A binder for this site on the hydrogenase target has to cover exposed nonpolar side chains, among them leucine, methionine, valine and isoleucine, while also accommodating the glutamates and polar backbone groups that lie beside them on short strands and loops. The binder here is an antibody Fv. All structures and binding outcomes below come from prediction, and none has been measured.

Target sequence: MCLAIPAKVLELNGNVAKVDFGQGVAREVNIMLVEAKVGDYVLVHAGYAIEKLDQKAAEESLNTWREILEQS

Starting Fv: VH: EVQLVQSGAEVKKPGESLKISCKGSGYNFLDYGIGWVRQMPGKGLEWMGMILIHIGITRYSPSFQGQVTISADKSITTAYLQWSSLKASDTAMYYCARVELNIFNIKLEPWGQGTLVTVSS VL: DIVMTQTPLSSPVTLGQPASISCRSSQSLFLFEGYTSLSWLQQRPGQPPRLLIYKASTRYSGVPDRFSGSGAGTDFTLKISRVEAEDVGVYYCMQDYQLPLTFGGGTKVEIK

Modelled complex:
């Protein structure tokens, strides 16, 4: 299944961002396809941020994905 | 074998429309993108834009934004490059290339054989 | 846009001798540890381009080991240790650090 998963940008270093998928777990993502800043919400696919989300849409999407992204 | 096969050469007049195709085979078409590259006669390579197939997102070089349309038909594993109104300056070789997004790099491989477009009065 | 500048424009070389092609980017292509956003392509006469090197120094599958890439930051080099007749063509560097993807102007390798 090819999914786009919402995340919040925590840090930037050039075109690499650390993003949070809603559980405080940060992962590296390439942001070359979007213009993103710390605090922005993005959709992530194949390790790339592919779209910048508005705040409202991002919060709704993250709540849905919280239930799916269970971690041990 | 991973392969991109492009539509044949075109001879057109200024103002005419054109849609050229790039058919992918030998791989999961949805897992990759298709990029388009122009090579004007005797010149280097220019990236025009790409489409990420599954999610349907397109990205254009600023030089080509509004000048061409990139699209795809997933059901026949084919991407397209189209002009609504050709100019003589559109005379060039046009290549498609498979776009592989790896977490920290983009690979353009393989390439199609090219489609020569000639636009003259 | 990131400007990619290649030198030389033409590199005539004797068969069996080395060739060296330089590429300079207008800004750093360093992305993350172990990742540099630079590729090298080869275009033989009458053929489409093909990928030789990605991530500055990683050879693509099926590329002979006489091709090697090096460099970091803004300065990159493609070397052919012993030029063969089949290596004639135009070589391009390409950056994938940001959109638009941009290419160098090309370096023609030819046998003299």
């Amino acid at each position: 299944m090819c999914l786009a998963i919402p995340a919040k940008v925590l840090e930037l270093n050039g075109n690499v961002a650390k993003v949070d998928f809603g559980q405080g777990v940060a992962r590296e993502v390439n942001i070359m396809l979007v213009e993103a800043k710390v605090g922005d919400y993005v959709l992530v696919h194949a390790g790339y941020a592919i779209e910048k989300l508005d705040q409202k849409a991002a919060e709704e999407s993250l709540n849905t994905w919280r239930e799916i992204l269970e971690q041990s | 074998e991973v392969q991109l096969v492009q539509s044949g050469a075109e001879v057109k007049k200024p103002g005419e429309s054109l849609k050229i195709s790039c058919k992918g085979s030998g791989y999961n078409f949805l897992d990759y993108g298709i990029g388009w590259v122009r090579q004007m006669p005797g010149k280097g390579l220019e990236w025009m834009g790409m489409i990420l197939i599954h999610i349907g997102i397109t990205r254009y070089s600023p030089s080509f934004q509004g000048q061409v349309t990139i699209s795809a038909d997933k059901s026949i594993t084919t991407a397209y490059l189209q002009w609504s109104s050709l100019k003589a300056s559109d005379t060039a070789m046009y290549y498609c290339a498979r776009v592989e997004l790896n977490i920290f790099n983009i690979k353009l491989e393989p390439w199609g054989q090219g489609t020569l477009v000639t636009v003259s009065s | 846009d990131i400007v990619m500048t290649q030198t030389p424009l033409s590199s005539p070389v004797t068969l069996g001798q080395p060739a060296s092609i330089s590429c300079r980017s207008s800004q750093s292509l360093f992305l993350f540890e172990g990742y540099t956003s630079l590729s090298w392509l080869q275009q033989r006469p009458g053929q489409p381009p093909r990928l030789l090197i990605y991530k500055a120094s990683t050879r693509y599958s099926g590329v002979p080991d006489r091709f090697s890439g090096s460099g970091a930051g803004t300065d990159f080099t493609l070397k052919i240790s012993r030029v063969e007749a089949e290596d004639v063509g135009v070589y391009y560097c390409m950056q994938d650090y940001q959109l638009p993807l941009t290419f160098g102007g090309g370096t023609k390798v030819e046998i003299k």

The prefixes H: and L: mark the binder's heavy and light chains, and residues without a prefix belong to the target. Numbering runs sequentially along each chain. Each step compares a variant with the parent sequence, the best design up to that point.

## Step 1: H:F104L

H:Phe104, in CDR-H3, lies against the strand residue Glu28, and the edit trades its ring for a leucine. The binder bearing H:F104L is predicted to stick to the target less well than the parent sequence. The variant cannot be placed on the target reliably, so its contacts are unknown. Leucine may be too small to replace the broad face of the ring.

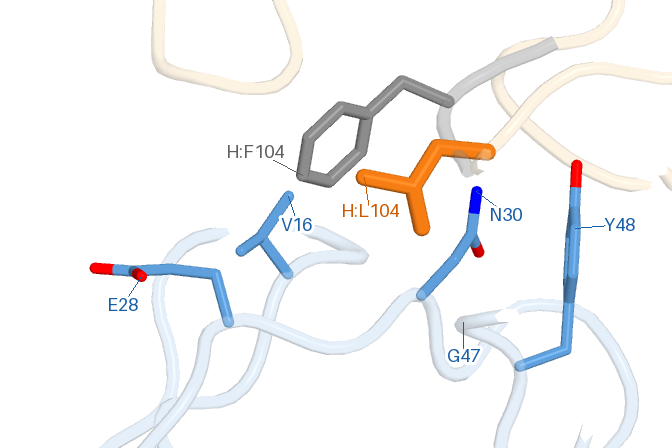
H:F104L, with the old side chain in gray, the new one in orange, and target residues Val16, Glu28, Asn30, Gly47 and Tyr48 in blue. These views use one predicted model apiece and draw its polar contacts as dashes; the text counts only contacts that most of the models share.

## Step 2: H:F104I

The same phenylalanine next to Glu28 now becomes a β-branched isoleucine. The result is likely a poorer binder than the parent sequence. Again no dependable binding mode emerges. The two aliphatic replacements together suggest that hydrophobicity alone is not enough here, and H:Phe104 stays.

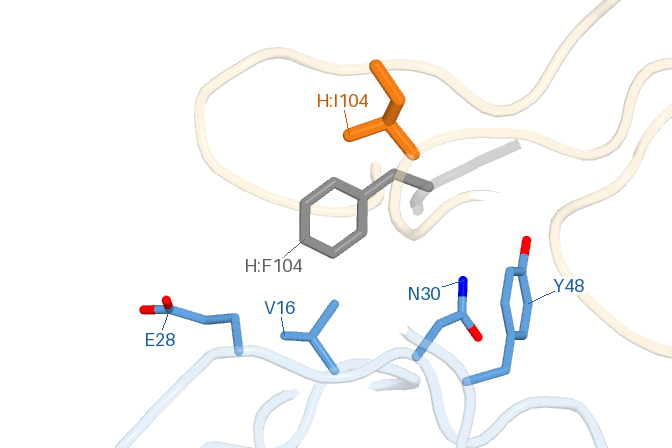
H:F104I beside Val16, Glu28, Asn30 and Tyr48.

## Step 3: H:R59K

H:Arg59 in CDR-H2 donates a hydrogen bond to the backbone of Leu33. With lysine in its place, the Fv is expected to bind the target about as before. Lysine keeps that bond and also leans on Leu33, while H:Ile106 picks up a contact with Tyr48. Either long, positively charged donor seems to serve, and the parent sequence retains arginine.

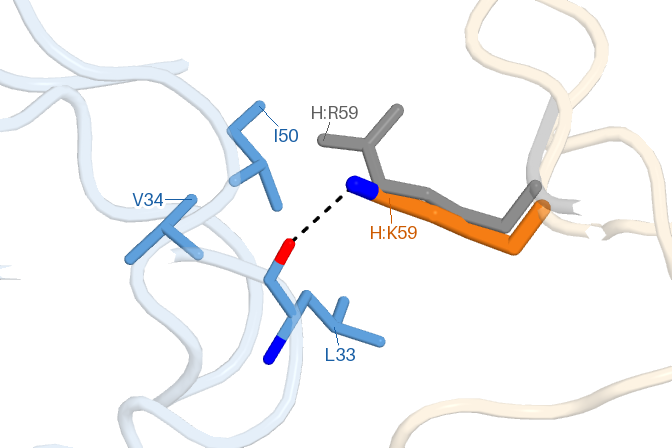
H:R59K with Leu33, Val34 and Ile50.

## Step 4: H:N102T

H:Asn102 in CDR-H3, which hydrogen-bonds to Tyr48 through its own backbone, becomes threonine. The change is predicted to be neutral for binding and is not carried forward. Threonine makes the same bond, probably because a main-chain interaction depends little on which small polar side chain is attached.

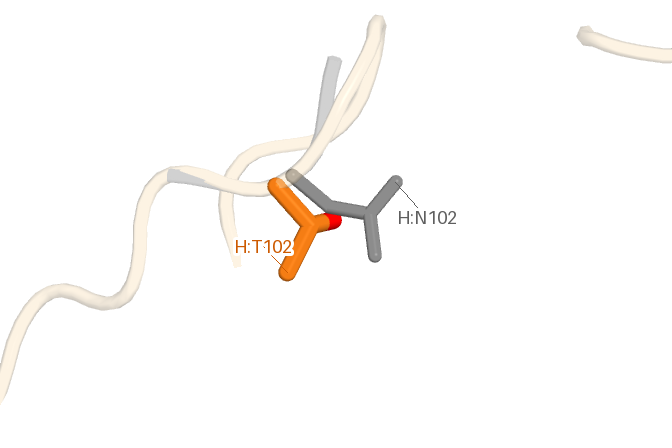
H:N102T, with no target residue near enough to be drawn.

## Step 5: H:I103G

H:Ile103 in CDR-H3 only grazes Asn30, Ala46, Gly47 and Tyr48, and glycine removes its side chain altogether. The binder bearing H:I103G is predicted to hold the target far better than the parent sequence.

H:Gly103 forms a backbone-to-backbone hydrogen bond with Ala46. A plausible reading is that the bulky nonpolar side chain contributes little and keeps CDR-H3 from settling against this target loop. The gain may owe more to removing that bulk than to the new bond itself. This variant becomes the parent sequence.

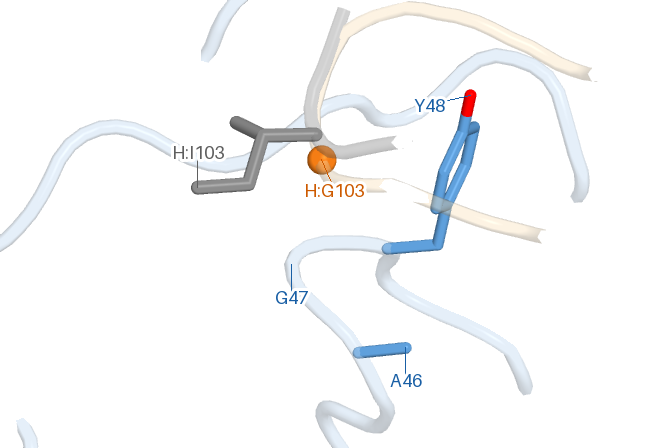
H:I103G next to Ala46, Gly47 and Tyr48.

## Step 6: H:I106D

H:Ile106 in CDR-H3 rests on Met32, and the edit puts an aspartate there. This is likely a much poorer binder than the parent sequence. The modelled complex is too uncertain to supply contacts. Presumably the edit both removes a nonpolar contact and pushes a carboxylate toward methionine, which cannot compensate it for lost water. Isoleucine stays.

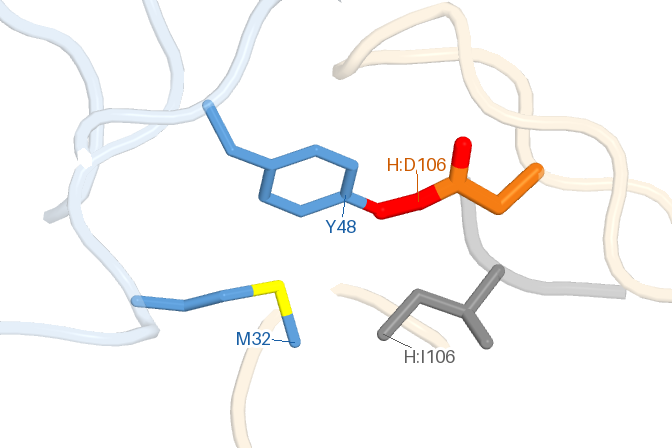
H:I106D with Met32 and Tyr48.

## Step 7: H:G103L

Leucine replaces H:Gly103, whose backbone bonds to that of Ala46. In the prediction, H:G103L makes the Fv bind the target worse. The hydrogen bond is gone, and leucine merely brushes Ala46. As with isoleucine, a large hydrophobic side chain seems to find no pocket here, so glycine is kept.

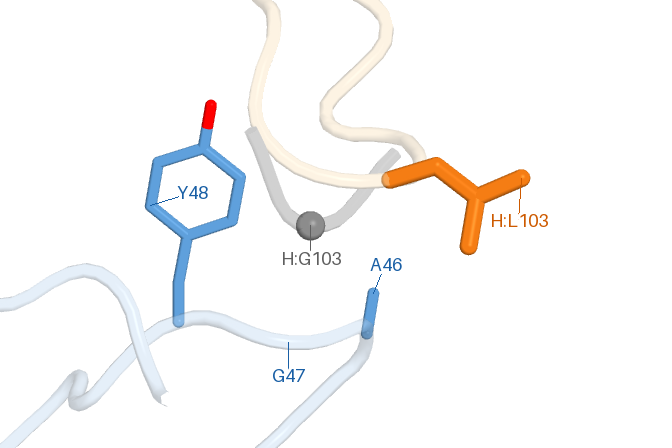
H:G103L beside Ala46, Gly47 and Tyr48.

## Step 8: L:F32K

L:Phe32 in CDR-L1 sits against Val16 and Glu28 and is changed to lysine. The change is predicted to help binding. Lysine still touches Val16 and adds a salt bridge to Glu28. Its methylene chain and terminal charge probably match this partly nonpolar, partly acidic patch better than an uncharged ring does. L:F32K joins H:I103G in the parent sequence.

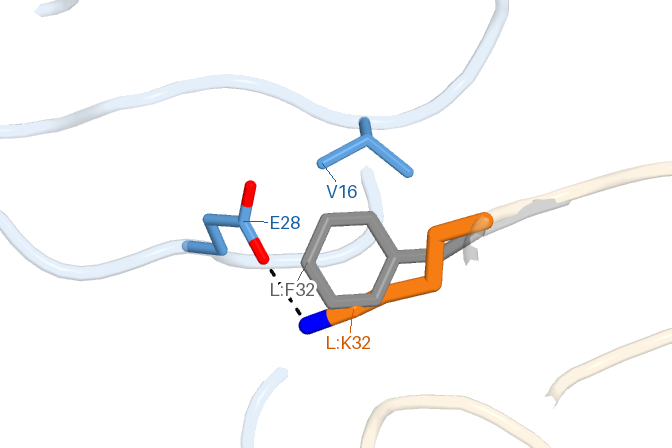
L:F32K with Val16 and Glu28.

## Step 9: H:I55F

In the current parent sequence, H:Ile55 of CDR-H2 contacts Leu3, His45 and Ile50. The binder bearing phenylalanine there is predicted to stick to the target better.

The ring keeps His45 and Ile50 and reaches Cys2 and Ala4 in place of Leu3. Nearby, H:Asp31 now meets Cys2, H:Met50 meets Leu33 and H:Leu52 meets Ile50, while H:His54 leaves Leu3 and H:Gly103 loses a backbone hydrogen bond to Asn30. The larger, flat side chain may better fill the space between the target's N-terminal loop and its strands, reseating the Fv as it does so. The edit is carried forward.

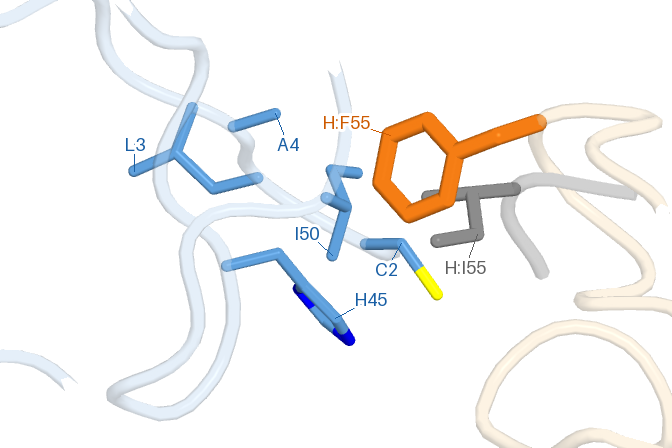
H:I55F among Cys2, Leu3, Ala4, His45 and Ile50.

## Step 10: L:L99F

L:Leu99 in CDR-L3 nestles against Met32 and Leu33. With phenylalanine here, the binder is likely on par with the parent sequence. The ring makes only glancing contact with both residues, and H:Arg59 loses the salt bridge to Glu51 that it has in the parent sequence. The contacts do not explain why these losses cost so little. Leucine is retained.

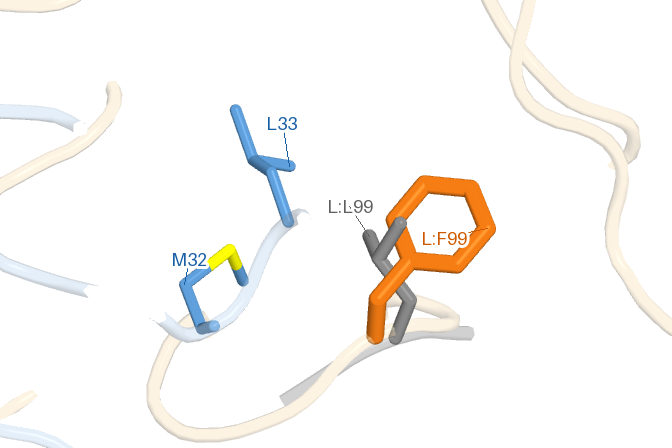
L:L99F next to Met32 and Leu33.

## Step 11: H:L52K

H:Leu52 in CDR-H2, in contact with Ile50, becomes lysine. The edit is expected to make the Fv bind the target less well. Lysine gives up Ile50 and only skims His45. It probably trades useful nonpolar packing for a charge with no acidic partner, and leucine stays.

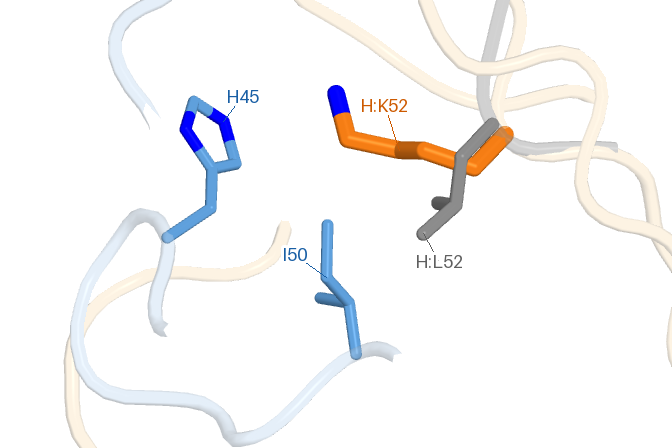
H:L52K with His45 and Ile50.

## Step 12: H:N28W

H:Asn28 in CDR-H1 has no consistent contact with the target and is replaced by tryptophan. The change is computed to be neutral for binding. Tryptophan finds no lasting contact either, which suggests that the position is too peripheral for extra bulk to matter. The edit is not kept.

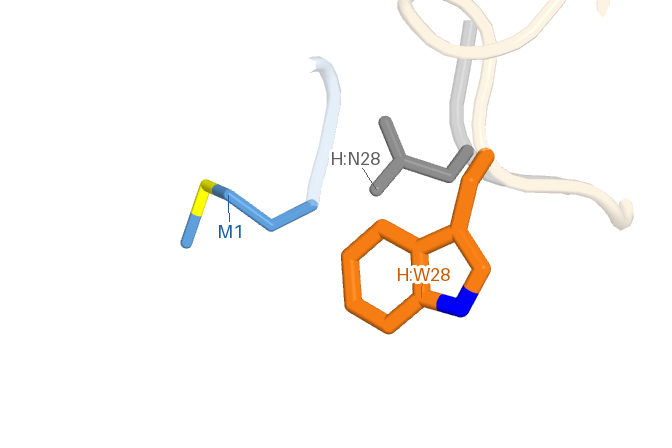
H:N28W with Met1.

## Step 13: H:N105V

H:Asn105 in CDR-H3 uses its backbone to hydrogen-bond with Tyr48. The binder bearing valine here is predicted to stick about as well as the parent sequence. The bond persists, H:Ile106 gains a backbone hydrogen bond to Tyr48, and H:Asp31 loses touch with Cys2. The main chain appears to do the work at this position, and asparagine remains.

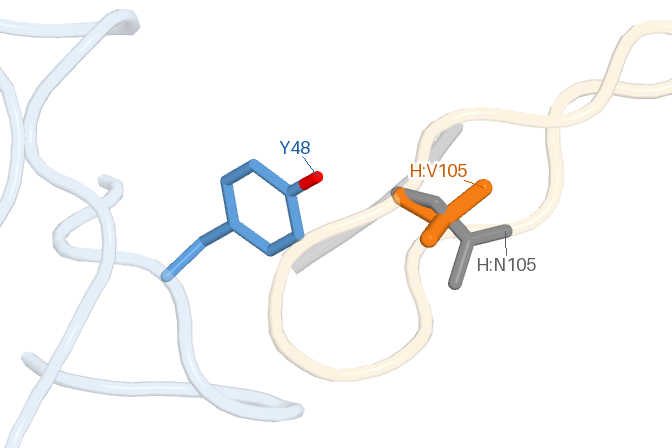
H:N105V beside Tyr48.

## Step 14: H:H54F

H:His54 in CDR-H2 lies against Cys2, and the edit swaps its imidazole for a phenyl ring. The variant is likely a match for the parent sequence in binding. Phenylalanine covers Cys2 as well, so the contact seems not to need histidine's polar nitrogens. The parent sequence is unchanged.

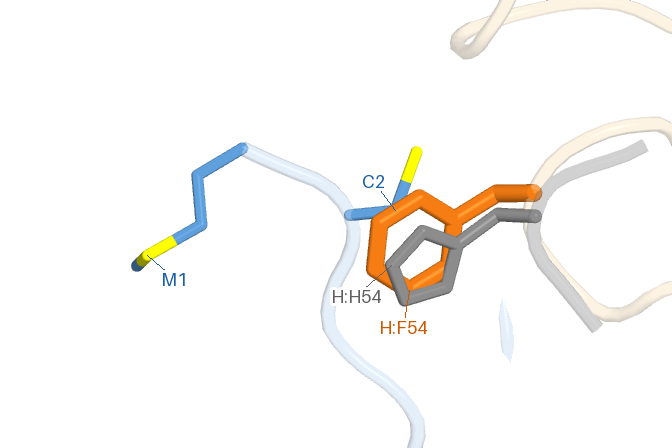
H:H54F with Met1 and Cys2.

## Step 15: H:D31S

H:Asp31 in CDR-H1 also touches Cys2 and is shortened to an uncharged serine. By prediction, the edited Fv binds the target much as before. Serine hardly reaches Cys2, implying that neither this contact nor the negative charge contributes much. Aspartate stays.

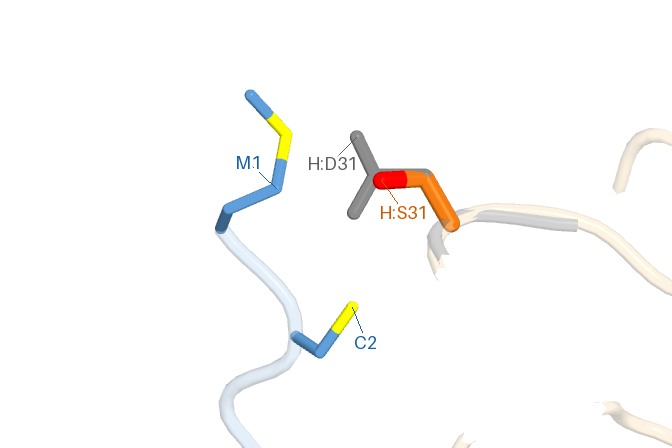
H:D31S near Met1 and Cys2.

## Step 16: H:N102T

Threonine is tried again at H:Asn102, which in the present parent sequence makes only faint contact with Ala46 and Tyr48. The change is modelled as neutral for binding. Threonine touches the same pair just as lightly, consistent with a minor role for this side chain in both backgrounds. It is not adopted.

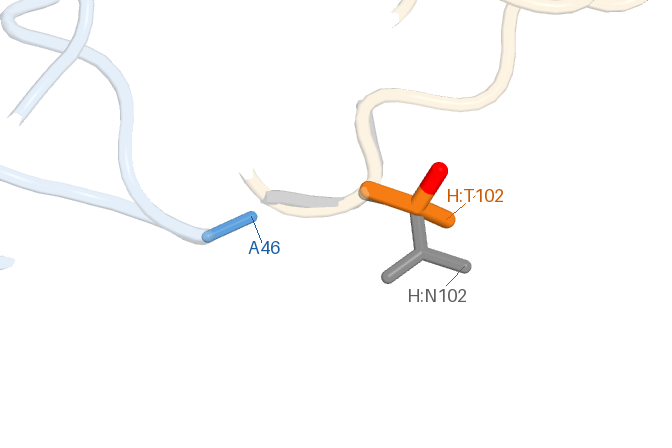
H:N102T with Ala46.

## Step 17: H:G103D

Aspartate replaces H:Gly103, the backbone partner of Ala46. The binder bearing H:G103D is predicted to stick to the target about as well as the parent sequence.

Aspartate makes no persistent target contact, H:Met50 loses Leu33, and H:Phe104 loses Val16. These contacts do not account for the unchanged outcome, but they indicate that the Ala46 bond is dispensable in this background. A short polar side chain may be able to face water where isoleucine and leucine sit poorly. Glycine is retained.

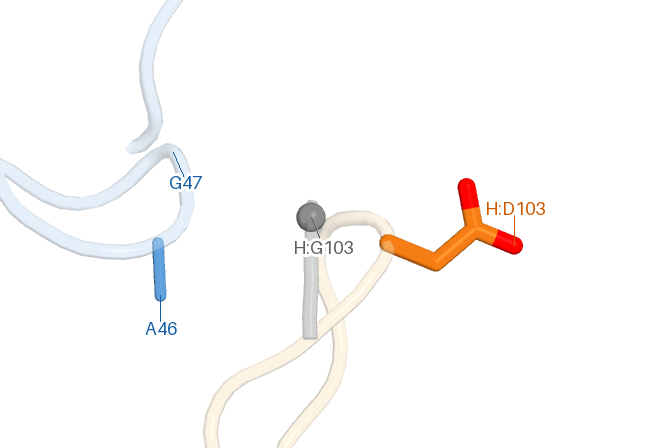
H:G103D beside Ala46 and Gly47.

## The resulting design

The best design of the series carries H:I103G, L:F32K and H:I55F. It is predicted to bind far better than the starting Fv, and its interface is modelled with confidence.

Final Fv: VH: EVQLVQSGAEVKKPGESLKISCKGSGYNFLDYGIGWVRQMPGKGLEWMGMILIHFGITRYSPSFQGQVTISADKSITTAYLQWSSLKASDTAMYYCARVELNGFNIKLEPWGQGTLVTVSS VL: DIVMTQTPLSSPVTLGQPASISCRSSQSLFLKEGYTSLSWLQQRPGQPPRLLIYKASTRYSGVPDRFSGSGAGTDFTLKISRVEAEDVGVYYCMQDYQLPLTFGGGTKVEIK

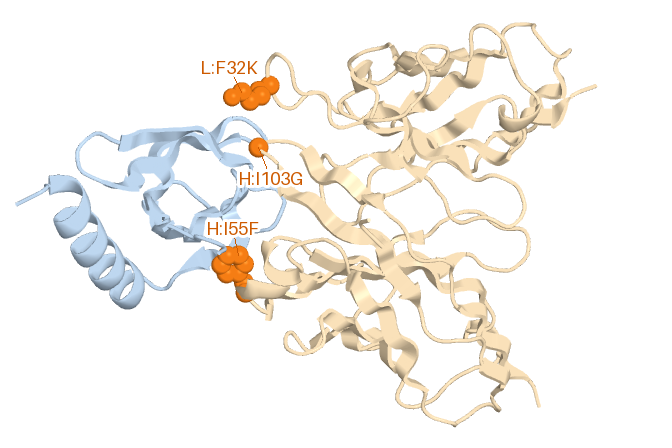
The whole final complex, with the target in pale blue, the binder in pale orange, and the changes H:I55F, H:I103G and L:F32K as orange spheres.

## What this target wants

The predictions favor two aromatic anchors. H:Phe55 spans Cys2, Ala4, His45 and Ile50, while H:Phe104 covers Val16, Glu28, Val29 and Asn30. The aliphatic alternatives examined at both positions rank lower. Nonpolar side chains are also preferred at H:Leu52, against Ile50, and at H:Ile106, against Met32 and Tyr48.

Positive charge is favored where it has a partner, as L:Lys32 does in Glu28. H:Arg59 reaches Glu51 and the backbones of Leu33 and Ile50, although lysine does as well there in the starting background. Opposite Ala46, the predictions favor a small residue such as H:Gly103, with aspartate tolerated. The replacements tried at H:Asn28, H:Asp31, H:His54, H:Asn102, H:Asn105 and L:Leu99 make little difference.

For predicted binding, the things to avoid are a bulky aliphatic side chain in place of H:Gly103, loss of the H:Phe104 ring, and unpartnered charges facing Met32 or Ile50.